User: What chemical problem does this site on the PH domain-containing protein from Bacillales pose for a 90-residue minibinder?

Target sequence: MARKLDFQEDKLVIHFTGMTSVAALKSILEVPYTAIKNVSVGSFDIPLLNFRVGTSGFGVREGRFLVDGEWCFVSYEKNSNLVIMELDDQEFSKVVFETDEPENVKDEILSKVKQ

Starting binder: SRFRRIVRETIGATRVALRDPNLLEDVRRYLQTGVVLLRQIERSGDKRFFLDIAESMIENLQPYAPQNPRIRRLVRRLRRAYREVEELLQ

Computed backbone of the complex, before any changes:
């Protein structure tokens, strides 16, 4: 249970727990639904030469990564079936995370954004 | 300030490495981005952000150091700067 989602009225709150919060240097991330431009499910490739803020190691990707000139928040242990949110006017241009049932999570996010 | 001088000297070493006409293009672009980030750090004074960026640069540049004297010098500079900034945070 590395990442726990809380769908509040106006924002999505992601709680990072245990070792995930230590590796990411962050225990909570809040994303207003109005800031979400797009949500998809897929993989997220980070270039071989990259800049990172946070603890990295041993195949785990947790923290802030500079990808295509923009800071992205990334939290996964396996690079497949990730929820990828594209954001507007936020600290991060993308938030990428591993979760159970990623298609269902995407659909729920999209239903909140459409309100 | 002592921190801003450390960052400025790190930028200088990065620019020296960028003057190598034989850099692989991916490395050149990486170092250029490094200068941009280090300038942001110089302006903000953010010591912890410096440590994170320096660590990233050391890890990413280390494989190129055996074959490139300027990158080797930059990595040594980064390691020294890292230790000095760690001291400032104590």

Reply: The binder has to cover greasy side chains while accommodating the polar groups among them. The target's strands present F51, V53, L66 and W71 along with the charged R52, and a loop adds L48, L49 and N50. The binder meets this surface with helices 2 and 3. All structures and binding effects here are computed, and none has been tested experimentally. Each step is compared with the reference, the best design up to that point.

User: What does Y30Q, in helix 2, do?

Reply: Computed binding drops sharply. The binder's Y30 lies against target L49, N50 and F51 and hydrogen bonds to the N50 backbone. Glutamine still reaches L49 and F51 but loses N50 altogether. A flexible amide is probably a poor substitute for a broad ring on this surface.

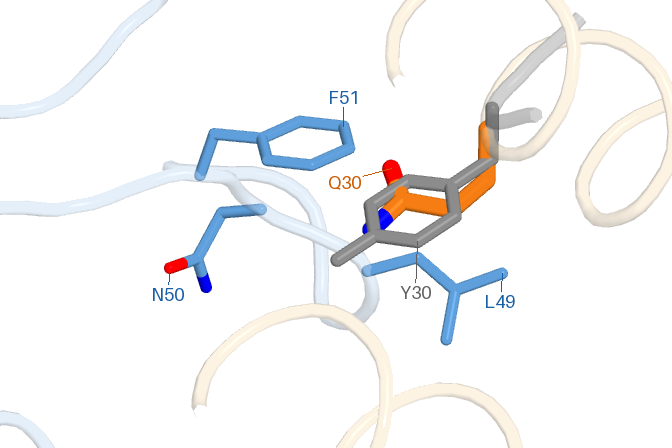
Y30Q beside target L49, N50 and F51, with the old side chain in gray, the new one in orange and target residues in blue. Each close-up shows one of several predicted models, with close polar atoms joined by dashes; only those that persist from model to model count as bonds in the text.

User: And N60Y, in helix 3?

Reply: It is predicted to bind much worse. The binder's N60 rests on target L49 and hydrogen bonds to the backbone of N50. With tyrosine there is no reliable model of the complex, so the new contacts are unknown. The ring may be too large to sit so close to the loop.

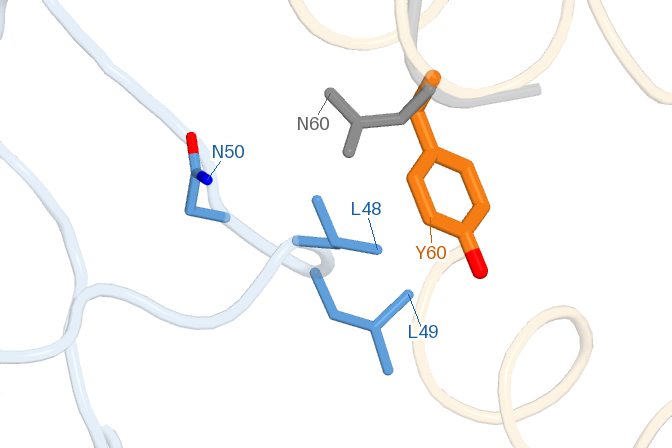
N60Y with target L48, L49 and N50.

User: How does F49W in helix 3 fare?

Reply: It underperforms in silico. The binder's F49 covers target V53 and W71, whereas tryptophan finds no consistent contact, and binder S56 also stops touching target F51. Being aromatic is apparently not enough, and the larger ring may not fit where phenylalanine does.

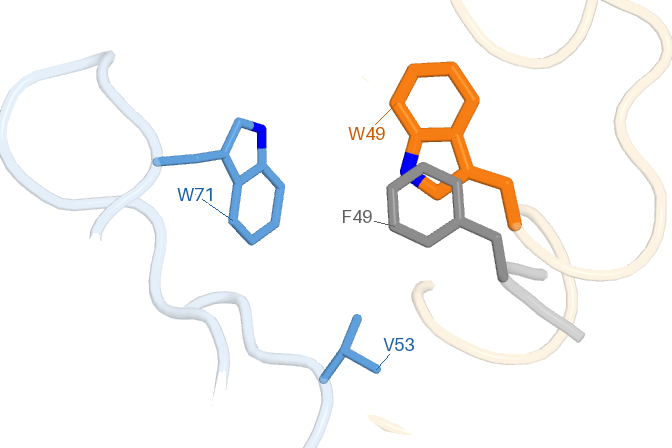
F49W with target V53 and W71.

User: What about L37K, in helix 2?

Reply: The edit is predicted to be strongly deleterious. The binder's L37 nestles against target F51 and L66, and the lysine variant cannot be placed on the target with confidence. A likely cause is the cost of taking a charged group out of water and setting it among nonpolar side chains.

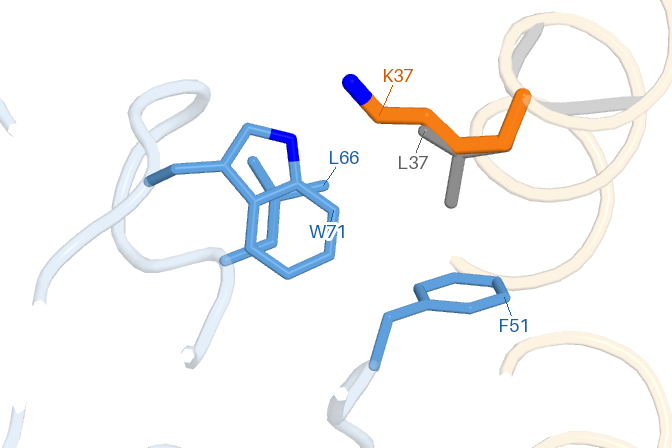
L37K with target F51, L66 and W71, the variant laid onto the earlier design's pose.

User: What happens with I53D, in helix 3?

Reply: Computed binding falls a long way. The binder's I53 presses on the ring of target F51, and with aspartate no dependable pose emerges. Presumably the edit both removes hydrophobic surface and puts a carboxylate where it is poorly solvated.

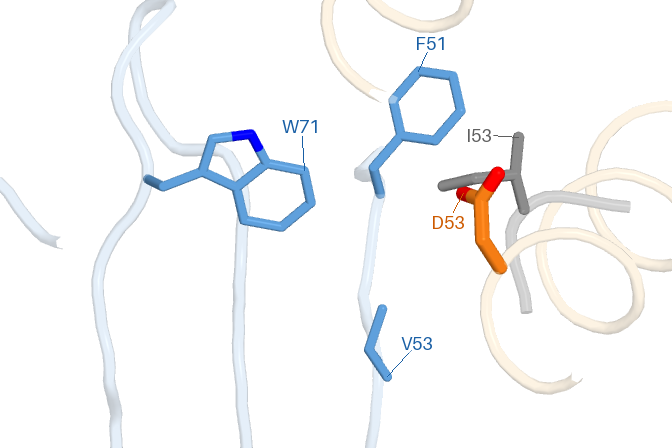
I53D with target F51, V53 and W71.

User: What does L37V give?

Reply: It is expected to hurt. Where leucine meets target F51 and L66, valine only grazes L66, and binder S56 loses its packing against F51 too. Valine is nonpolar but seems too short to span the gap. Its branching near the backbone also tends to suit helices less well.

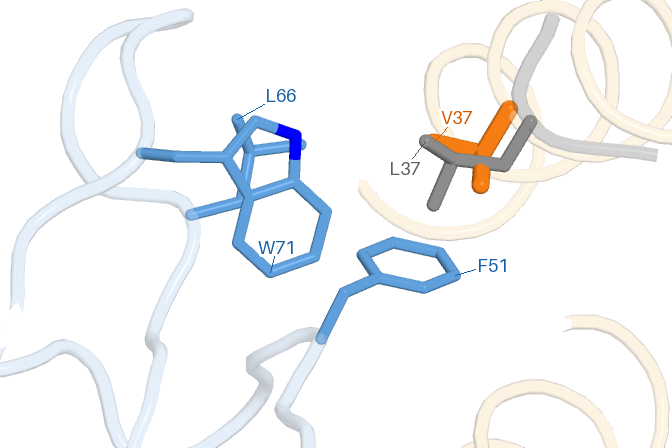
L37V with target F51, L66 and W71.

User: And S56K, in helix 3?

Reply: That variant underperforms badly in silico. The binder's S56 tucks against target F51 and hydrogen bonds to the backbone of R52, while lysine leaves the binding mode unresolved. Such a close approach probably needs a small side chain, and a positive charge near target R52 could add repulsion.

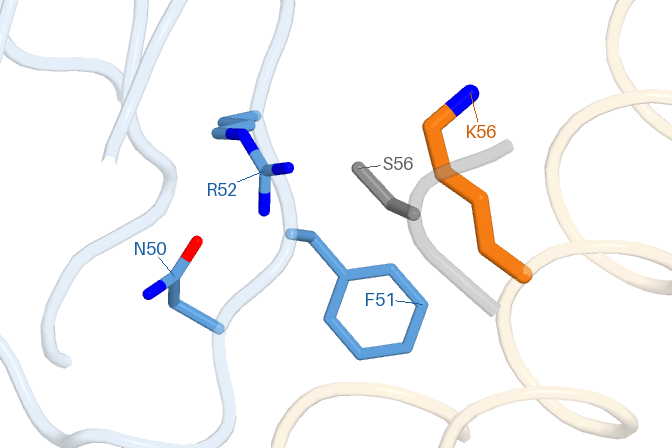
S56K with target N50, F51 and R52.

User: How about Y64K, farther along helix 3?

Reply: It is predicted to be neutral. The binder's Y64 only brushes target L49. Lysine makes fuller contact with that leucine, as does binder D26, yet these additions bring no clear gain. The position looks peripheral, where a charged tip could stay in water. The reference keeps Y64.

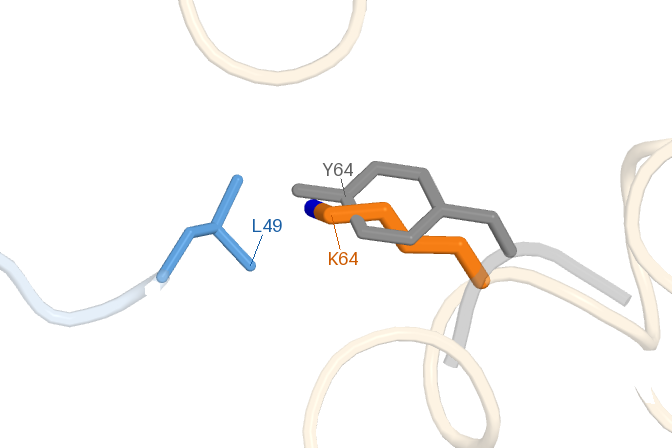
Y64K with target L49.

User: What is the outcome of L37Y?

Reply: Computed binding goes down. Tyrosine keeps leucine's contacts with target F51 and L66 and extends to G69, so the contacts alone do not explain the decline. One possibility is that a rigid, flat ring matches this spot less well than leucine's branched tip.

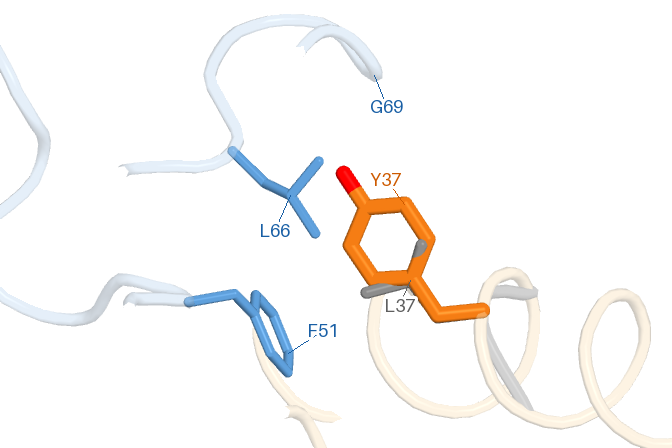
L37Y with target F51, L66 and G69, the old binder laid onto the new pose.

User: What does N60L do?

Reply: It is predicted to bind worse. Leucine lies against target L49 and N50, but it cannot make asparagine's hydrogen bond to the N50 backbone. Covering a polar backbone group without giving it a partner is usually costly. Taken with N60Y, this suggests that the position suits a compact polar residue.

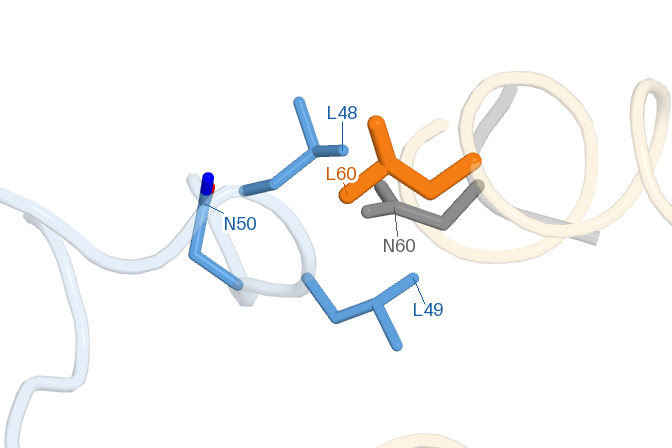
N60L with target L48, L49 and N50.

User: And V27I, in helix 2?

Reply: Computed binding stays about the same. Both valine and isoleucine make only glancing contact with target L49, so the extra carbon seems to find little to do. The reference retains V27.

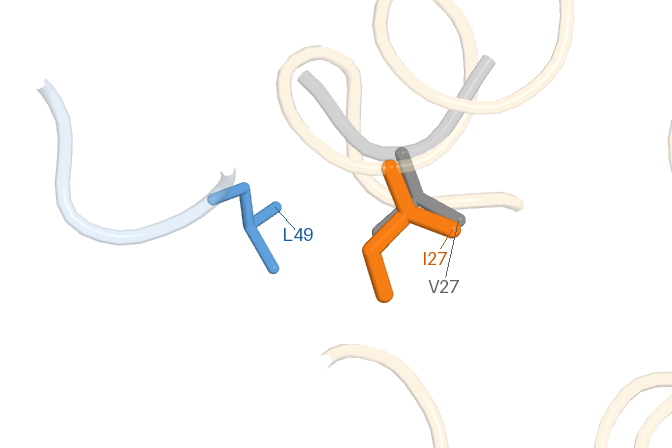
V27I with target L49.

User: What about V27W?

Reply: It is expected to hurt a great deal. Tryptophan does lie more fully against target L49 than valine. However, binder Y30 loses its hydrogen bond to the target's N50 backbone, and binder S56 no longer packs against F51. The bulky ring plausibly gains its local contact by disturbing how the rest of the binder sits.

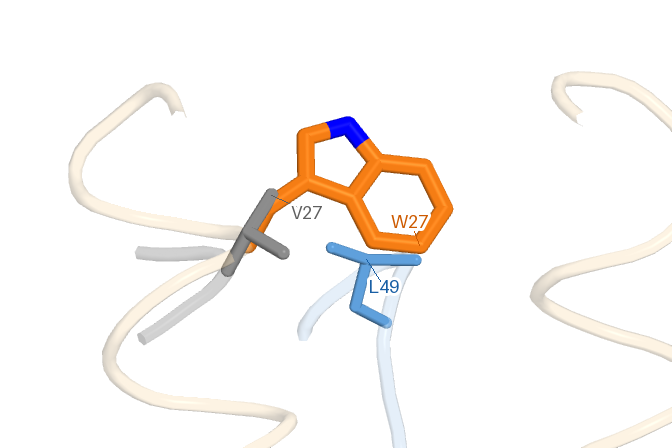
V27W with target L49.

User: How does F49D turn out?

Reply: The prediction is for much weaker binding. In place of phenylalanine's coverage of target V53 and W71, aspartate just skims V53, and binder L37 loses touch with target L66. Alongside F49W, this implies that the patch calls for a nonpolar side chain of the right size.

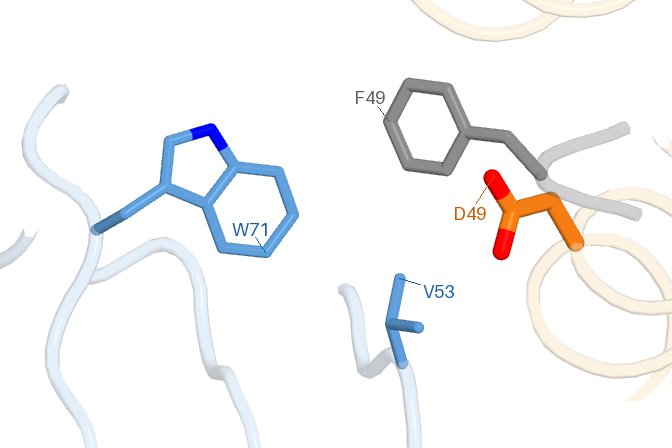
F49D with target V53 and W71.

User: What follows from G34M, in helix 2?

Reply: Computed binding declines steeply. The binder's G34 makes only faint contact with target F51, and the methionine variant has no trustworthy pose. Glycine may be what leaves room for the target's ring, so a sparse contact need not mean there is space to fill.

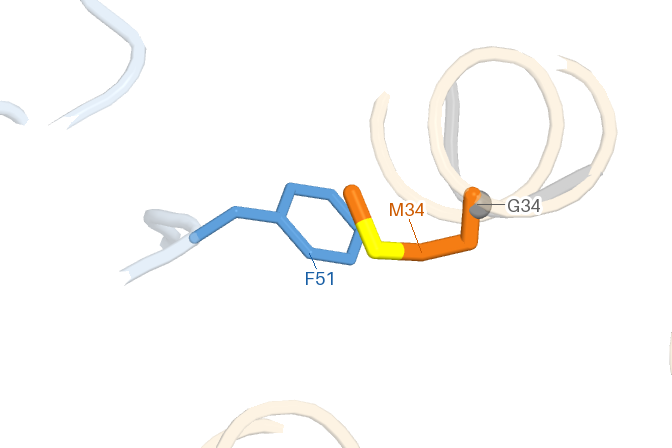
G34M with target F51, the variant laid onto the earlier design's pose.

User: And L37F?

Reply: It is predicted to be highly deleterious. Leucine's fit against target F51 and L66 gives way to a complex that cannot be modelled with confidence. Since lysine, valine and tyrosine also fall short, shape seems to matter here as well as hydrophobicity. The contacts do not reveal why phenylalanine fares worse than tyrosine.

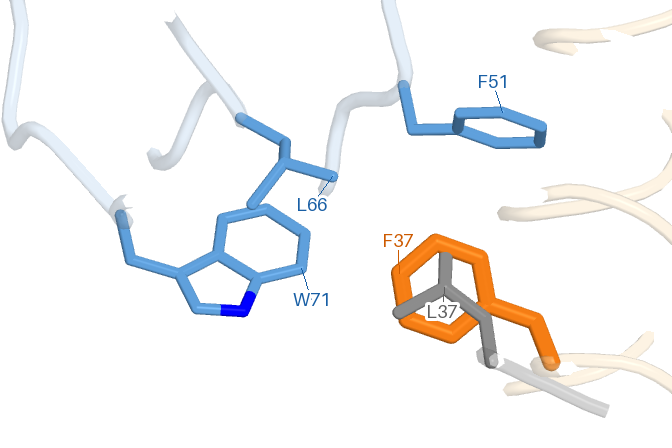
L37F with target F51, L66 and W71.

User: What does Y30F do?

Reply: It outperforms the reference in silico and takes its place. Phenylalanine preserves tyrosine's packing against target L49, N50 and F51, giving up the hydrogen bond to the N50 backbone. Set beside Y30Q, this points to the ring as the valuable part. The hydroxyl's bond may not repay the cost of removing that group from water.

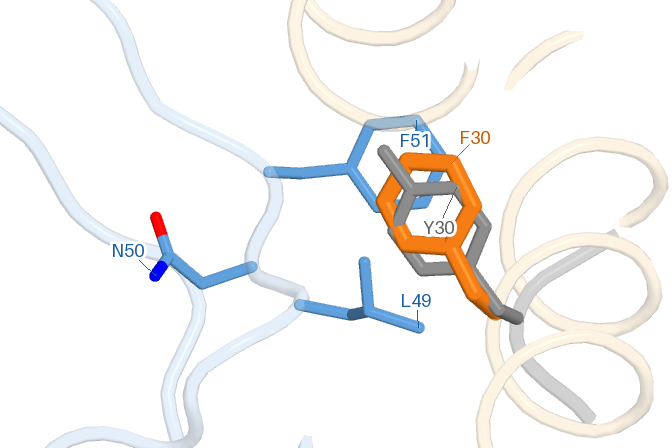
Y30F with target L49, N50 and F51.

User: With F30 in place, what about N60D?

Reply: It is predicted to bind better and is carried forward. Aspartate keeps asparagine's contact with target L49 and the hydrogen bond to the N50 backbone, and adds a salt bridge to R52. Elsewhere, binder F49 picks up contact with target V53, while binder I53 loses one with W71. The gain probably comes from adding a complementary charge in nearly the same shape, which neither leucine nor tyrosine offers.

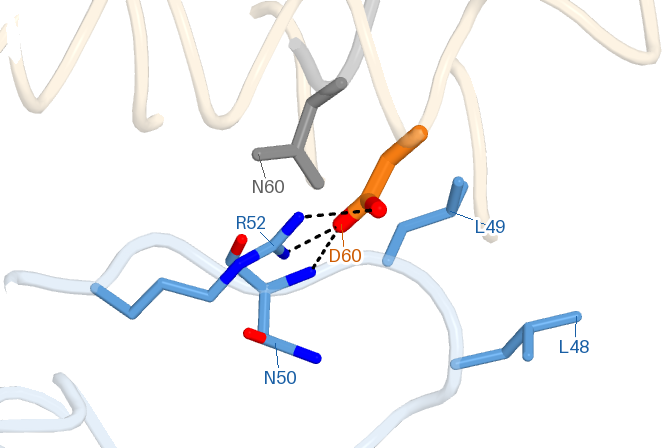
N60D with target L48, L49, N50 and R52.

User: Which design is best overall?

Reply: The one carrying Y30F/N60D, which has a confidently modelled interface and is predicted to bind far better than the starting design.

Final binder: SRFRRIVRETIGATRVALRDPNLLEDVRRFLQTGVVLLRQIERSGDKRFFLDIAESMIEDLQPYAPQNPRIRRLVRRLRRAYREVEELLQ

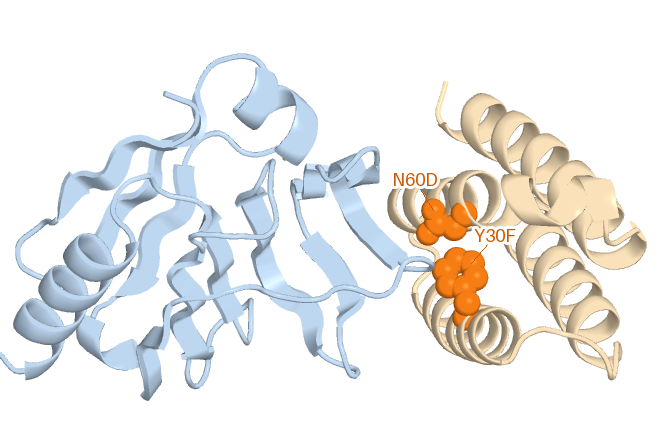
The whole final complex, with the target in pale blue, the binder in pale orange and the side chains that differ from the start as orange spheres.

User: So what does this target want from a binder?

Reply: The predictions favor a closely fitted, largely nonpolar cover for target F51, supplied by binder F30, T33, L37, I53, S56 and M57. Position 30 does best with a plain aromatic ring that also spans target L49 and N50. Position 37 prefers leucine, bridging target F51 and L66, and position 53 appears to need a hydrophobic side chain. Binder F49 suits target V53 and W71, with binder D52 also resting on V53.

On the polar side, the models favor compact partners for the target's backbone: serine at binder position 56 for R52, and aspartate at 60 for N50. That aspartate joins binder E59 in pairing with the charge of target R52. The contributions of binder T33, D52, M57 and E59 are not probed by any edit.

The predictions argue against charges at binder positions 37, 49 and 53, a shorter or aromatic residue at 37, and leucine or tyrosine at 60. They also disfavor large additions of bulk at 27, 34, 49 and 56. Isoleucine at 27 and lysine at 64 are tolerated without computed benefit.